# Side-chain changes in a nanobody designed against MftB

The target was the mycofactocin system protein MftB from Devosia.

Target sequence: MTEIAPDTKFSSVDGIEVNRVPDGAMVYQNERERVHFLNPTALIVFELCGLNKTAGEIEAFIADAFGLDVAPTEAVKDCLASLLDEGLVVCAPSSAAP

Starting nanobody (VHH), numbered sequentially along the chain: QVQLVESGGGVVQTGDSLMLSCTVSGHTSSIQAVGWFRQTPRKQREFVAAIITSSGTTIYGNSVKGRFTVSRDNAKNMVYLRMNSLKPEDTAVYFCAVNEDEFGVITHESSFDYWGQGTQVTVSS

Folding the sequences together gives this model.
Amino acid sequence: MTEIAPDTKFSSVDGIEVNRVPDGAMVYQNERERVHFLNPTALIVFELCGLNKTAGEIEAFIADAFGLDVAPTEAVKDCLASLLDEGLVVCAPSSAAP
Amino acid sequence: QVQLVESGGGVVQTGDSLMLSCTVSGHTSSIQAVGWFRQTPRKQREFVAAIITSSGTTIYGNSVKGRFTVSRDNAKNMVYLRMNSLKPEDTAVYFCAVNEDEFGVITHESSFDYWGQGTQVTVSS
Repeated sequence: MTEIAPDTKFSSVDGIEVNRVPDGAMVYQNERERVHFLNPTALIVFELCGLNKTAGEIEAFIADAFGLDVAPTEAVKDCLASLLDEGLVVCAPSSAAP
Repeated sequence: QVQLVESGGGVVQTGDSLMLSCTVSGHTSSIQAVGWFRQTPRKQREFVAAIITSSGTTIYGNSVKGRFTVSRDNAKNMVYLRMNSLKPEDTAVYFCAVNEDEFGVITHESSFDYWGQGTQVTVSS
């Protein structure tokens, strides 16, 4: 299992085409000729990765956006792991100090 | 709990059409998407198609786009996969699966929580 620390920073990947629809987005990986569908909450996670947010920032944003008392840490980490596994996002190198 | 039963598999010839059905029963109120996957003799499980329950949005894998159609009958809790212009390469065990995760990559098999037992489709030359 991929361990994702709260200060792990994410980045988008080049060559990804996003077509938004009312219930999420269709995401095409041009080099792999693969199509993916991200549901609305996974799309939010994906977009925050494109803004170079950390796992902790993503979790906090989700908690605030959905009015949750407790951040859905495990669900967000599982989503991030799936995005990493499919090559839709990458972890930023540790050149930046926490 | 969600139970899934596939039906409609069989042996057909190249160029034929076939329709698979997936009966979805049990606690269906949490279902976000119903997907079809297939497993070939090479042991690779491949995404085939999915339908999003809230909007009816359909997603297709590149290898079946334009030939297969996924649809849902909400009143019957049935999901269908219509397969046209079948090729020997389409030979596989076809599985339907259900996604209940709120944070899901719908085309990734790990996003699916419940799986049927599969139905064999064999396409002869």

All structures and effects on binding were predicted computationally, and none was measured.

1. G104S, in the binder's CDR3, was predicted to strengthen binding, and this design became the parent sequence. Serine kept the backbone hydrogen bonds that glycine had made with target N39, so the contacts did not explain the gain. Being less flexible than glycine, it may have steadied the loop.

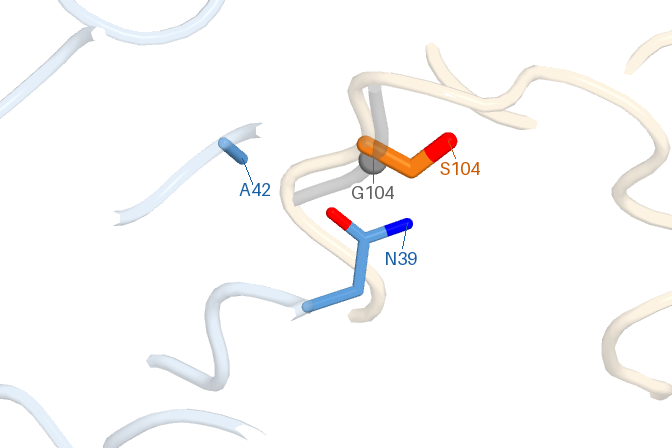
G104S beside target N39 and A42, with the old side chain in gray, the new one in orange and target residues in blue. Here and below, any dashes link polar atoms that lie close in one sampled model; the text counts only contacts that most of the models share.

2. S110R, also in CDR3, left predicted binding about the same and was not kept. Arginine retained the hydrogen bond to target S82, packed against A81 and formed a salt bridge with D85. Binder F103 gained a backbone hydrogen bond to target T41, but binder N62 and E102 lost their hydrogen bonds to the target, which may have offset these additions.

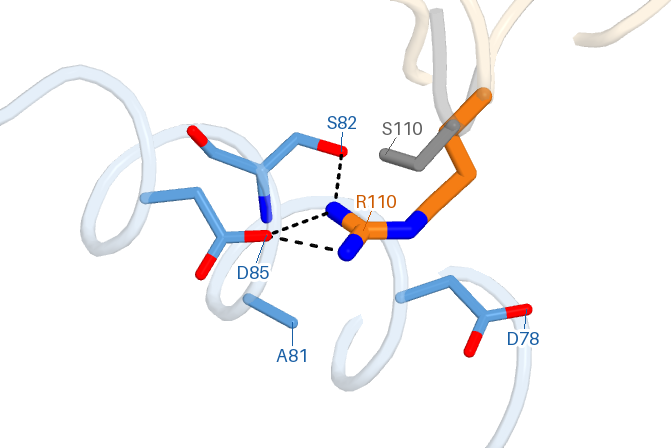
S110R with target D78, A81, S82 and D85.

3. With I106R in CDR3, predicted binding was much weaker, and the change was discarded. Isoleucine had lain against target F37 while pairing with its backbone. The variant could not be placed reliably, but a flexible, charged side chain was probably a poor partner for this aromatic strand residue.

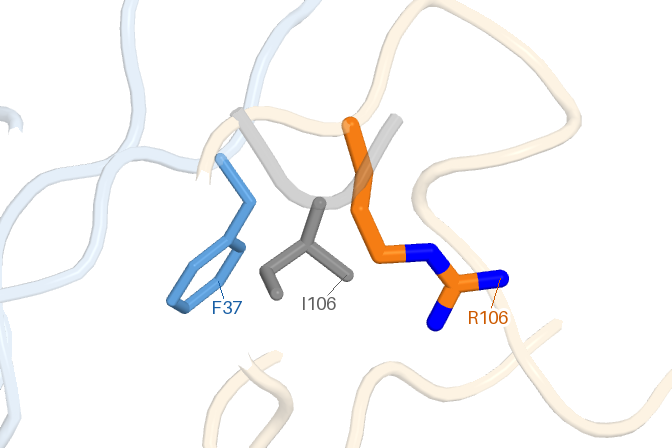
I106R with target F37.

4. The CDR3 change F103L was predicted to weaken binding, so phenylalanine stayed. Its ring had occupied a largely hydrophobic pocket formed by target T41, V45, I62, P72, A75, V76 and C79. No dependable binding geometry emerged for leucine, which may have been too small to fill this space.

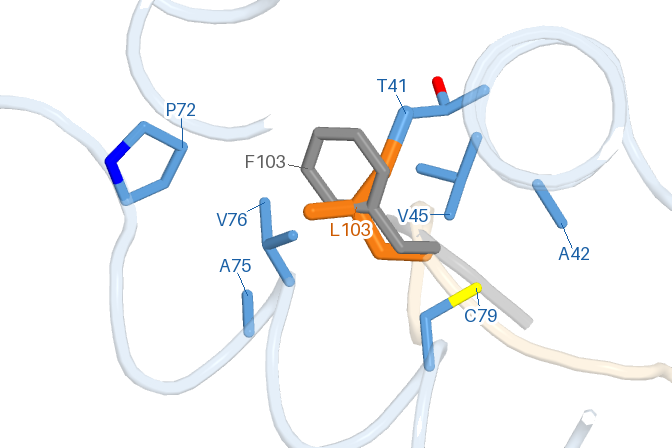
F103L among target T41, A42, V45, P72, A75, V76 and C79.

5. S55G, in CDR2, made no appreciable difference to predicted binding and was not adopted. Serine's hydrogen bond to target D23 gave way to one from the glycine backbone, and binder T57 came to rest against target F37. The hydroxyl appeared dispensable when the main chain could serve the same carboxylate.

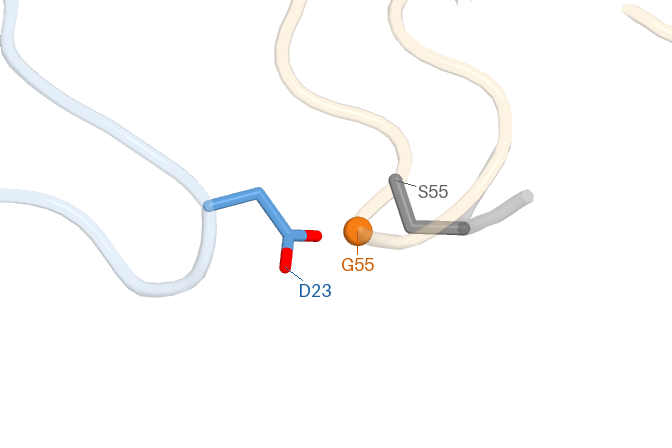
S55G with target D23.

6. The design carrying E102D in CDR3 was predicted to bind much more tightly and became the parent sequence. Glutamate had made backbone hydrogen bonds to target N39 and T41, whereas aspartate packed against T41 and the neighbouring binder F103 gained a backbone bond to N39. In CDR2, S54 replaced T57 as a hydrogen-bond partner of target D23, and T57 settled against target F37. Binder H108 lost a hydrogen bond to target E86. Since the charge was unchanged, the shorter side chain may have let the loops seat better, although no single contact accounted for so large a gain.

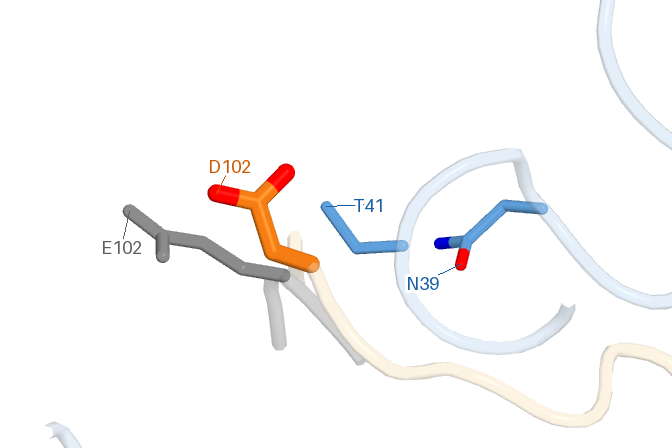
E102D with target N39 and T41.

7. I52G/S55G/S110Y was predicted to weaken binding greatly and was set aside. In the parent sequence, I52 in CDR2 touched target D23 and F37, while S55 and S110 hydrogen-bonded to target D23 and S82, respectively. The variant's placement was too uncertain to show new contacts. S55G alone had been tolerated in an earlier background, which cast suspicion on the lost isoleucine or the bulky tyrosine, but the effects could not be separated.

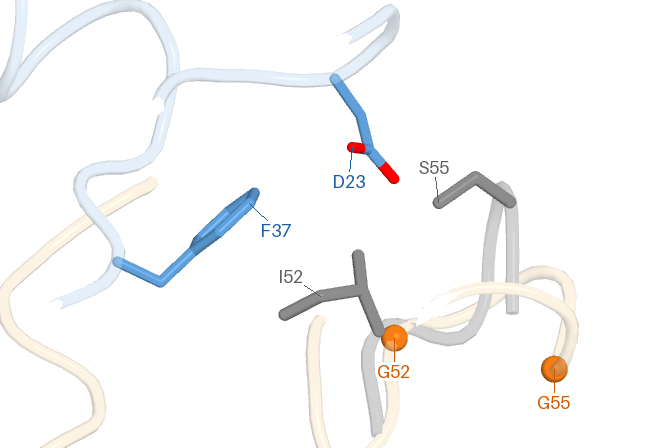
I52G and S55G near target D23 and F37, with the variant laid onto the earlier design's pose.

8. Predicted binding was much weaker for V105T/T107V/S110V, all in CDR3, and the parent sequence was retained. V105 had nestled against target L38, S82 and L83, while T107 and S110 hydrogen-bonded to target H36 and S82, respectively. The changes put a hydroxyl at a mostly nonpolar contact and removed hydroxyls from two polar ones. Any of these mismatches could have contributed, and there was no reliable complex to inspect.

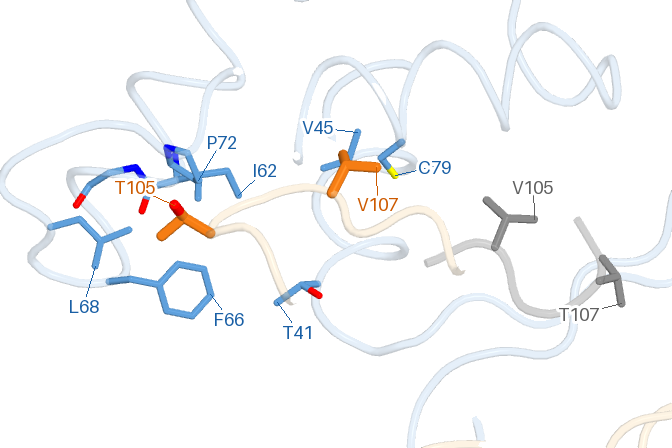
T107V and V105T, with the variant laid onto the earlier design's pose and target T41, V45, I62, F66, P72 and C79 among the residues drawn.

9. F103L, now made in a parent sequence containing D102, was predicted to bind much more weakly and was dropped. Leucine preserved the backbone hydrogen bonds to target N39 and T41 and still touched T41, A75, V76 and C79, but it no longer reached V45, I62 or P72. This supported the inference that the pocket needed the reach of an aromatic ring.

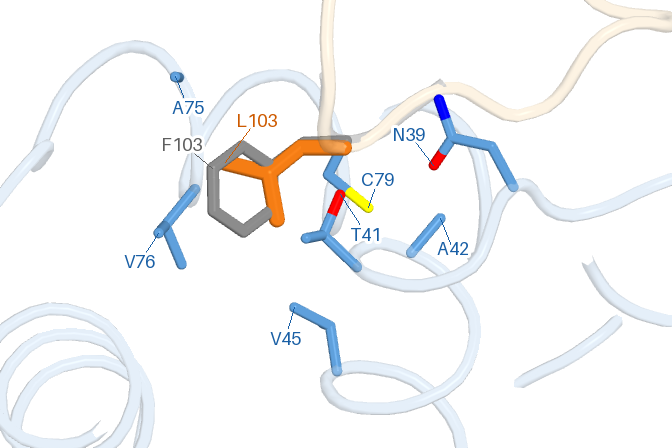
F103L with target N39, T41, A42, V45, A75, V76 and C79.

10. I52V in CDR2 gave weaker predicted binding and was not carried forward. Isoleucine had contacted both D23 and F37 of the target, whereas valine, one carbon smaller, met only F37. The extra length apparently helped to span the target's loop and strand.

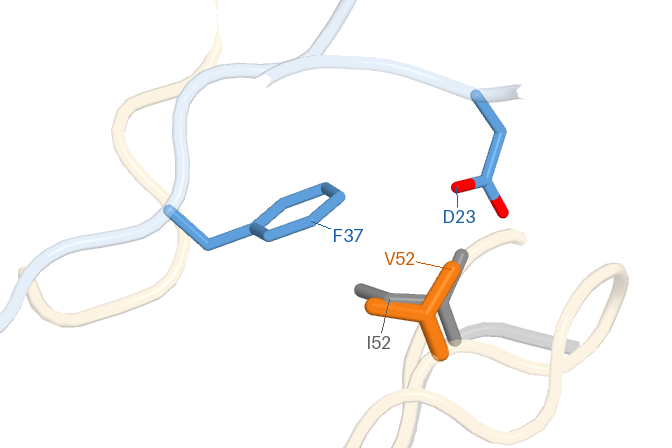
I52V with target D23 and F37.

11. The T58N/F103I/H108Y design was predicted to bind far more weakly, leaving the parent sequence in place. T58 in CDR2 had only grazed target M26, but F103 had filled the pocket, and H108 in CDR3 had lain along target S82, D85 and E86, hydrogen-bonding to D85. How the variant would sit was unclear. Loss of the ring at 103 was a plausible cause, given the leucine designs, but it was not isolated here.

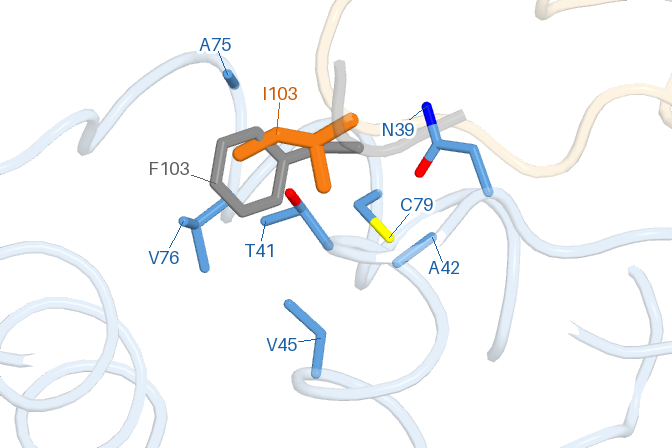
F103I with target N39, T41, A42, V45, A75, V76 and C79.

12. S55E/T57R/S110R was predicted to strengthen binding, and all three changes entered the parent sequence. Where T57 had touched only target F37, R57 extended across V21, M26 and F37 and formed a salt bridge with D23. E55 rested against D23 without serine's hydrogen bond, and binder I59 lost contact with target M26. R110 kept the bond to target S82, adding packing against D78 and A81 and a salt bridge with D85. Both arginines seemed suited to sites offering nonpolar surface beside a carboxylate. S110R alone had been neutral in an earlier background, so the gain may have come from CDR2 or from the combination.

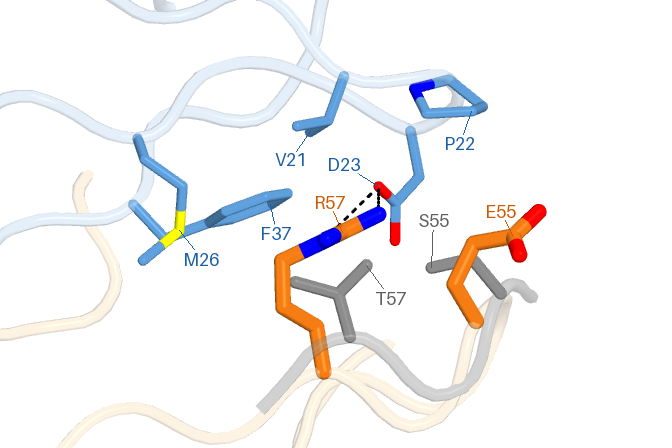
T57R and S55E with target V21, P22, D23, M26 and F37.

13. With F103W, predicted binding was weaker, and phenylalanine was kept. Tryptophan maintained the backbone hydrogen bonds and most of the pocket contacts, reaching target F66 but losing V76. The larger ring system probably matched the pocket's shape less well, suggesting an upper limit to useful size.

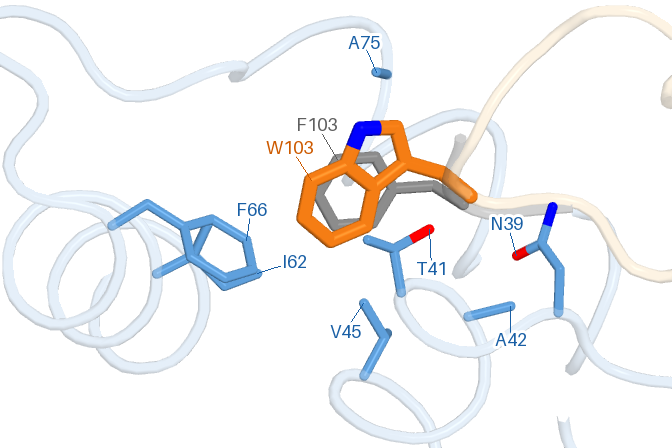
F103W among target N39, T41, A42, V45, I62, F66 and A75.

14. T107L in CDR3 was predicted to weaken binding sharply and was rejected. Threonine had both packed against target H36 and hydrogen-bonded to it, while leucine offered packing alone. A larger hydrophobic group apparently could not replace a small polar partner for the histidine.

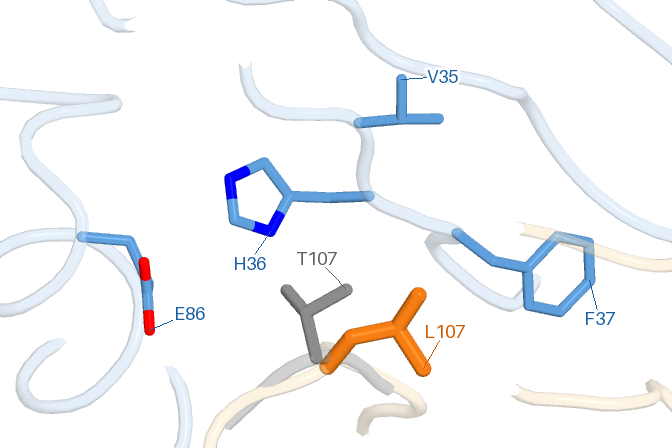
T107L with target V35, H36, F37 and E86.

15. For R57N/F103W/S104D, predicted binding was far weaker, and none of the changes was kept. The complex could not be modelled with confidence. Asparagine lacked the charge behind R57's salt bridge to target D23, tryptophan had already been unfavourable in the pocket, and aspartate introduced a charge where the binder's backbone paired with target N39. The share of each remained unknown.

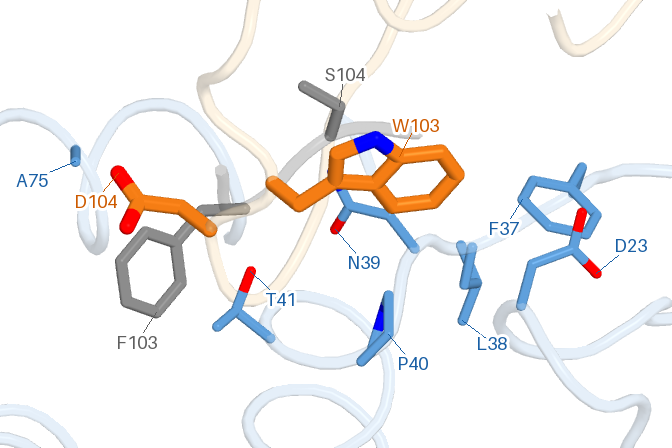
F103W and S104D, with the variant laid onto the earlier design's pose and target D23, F37, L38, N39, P40, T41 and A75 drawn.

16. S54G/E55A/F103Y was predicted to bind about as tightly as the parent sequence, which was retained. In CDR2, G54 lost serine's hydrogen bond to target D23, and A55 only brushed that residue. Tyrosine reproduced phenylalanine's pocket contacts and backbone bonds. A six-membered aromatic ring thus seemed to fit, and positions 54 and 55 to matter less, although opposing effects could have cancelled.

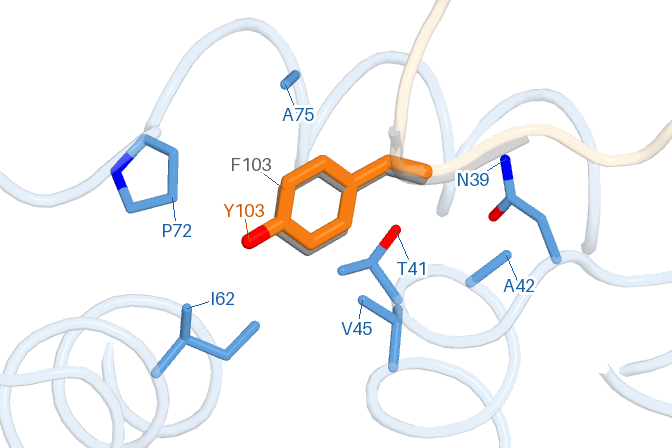
F103Y among target N39, T41, A42, V45, I62, P72 and A75.

17. T53S in CDR2 left predicted binding essentially unchanged and was not adopted. Neither residue made a persistent contact with the target, so removing the methyl group presumably had little bearing on the interface.

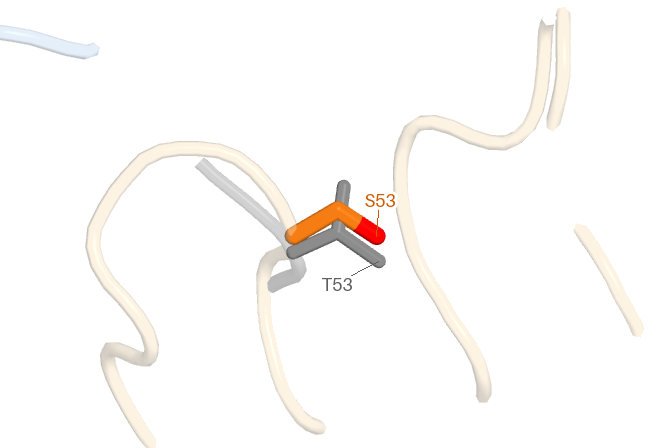
T53S, with no target residue close enough to be drawn.

The best design overall was design 12, which carried S55E/T57R/E102D/G104S/S110R relative to the start. It had a confidently modelled interface and was predicted to bind much more tightly than the starting nanobody.

Final sequence: QVQLVESGGGVVQTGDSLMLSCTVSGHTSSIQAVGWFRQTPRKQREFVAAIITSEGRTIYGNSVKGRFTVSRDNAKNMVYLRMNSLKPEDTAVYFCAVNEDDFSVITHERSFDYWGQGTQVTVSS

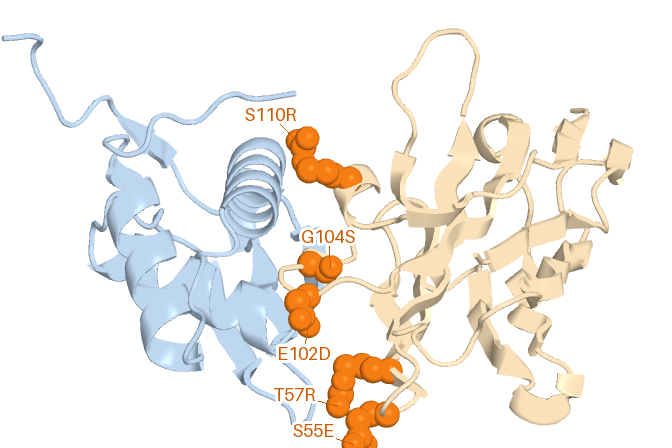
The whole final complex, with the target in pale blue, the binder in pale orange and the side chains that differ from the start as orange spheres.

Taken together, the predictions favoured an interface carried mainly by CDR3. Binder position 103 was best served by phenylalanine, or possibly tyrosine, in the hydrophobic pocket among the target's helices. Aspartate was preferred to glutamate at 102, and serine to glycine at 104, where the loop ran past target N39 and T41. Along the target's strand, the predictions favoured hydrophobic I106 against F37 and hydrogen-bonding T107 against H36. Binder V105 and H108 contacted the helix bearing target S82, but neither was changed alone.

In CDR2, isoleucine at 52 was favoured over valine beside target F37. Arginines at 57 and 110, facing target D23 and D85, were favoured as part of a set with E55, while binder positions 53 to 55 appeared more permissive. The predictions argued against an aliphatic residue or tryptophan at 103, arginine at 106, a bulky nonpolar residue at 107 and a shortened side chain at 52.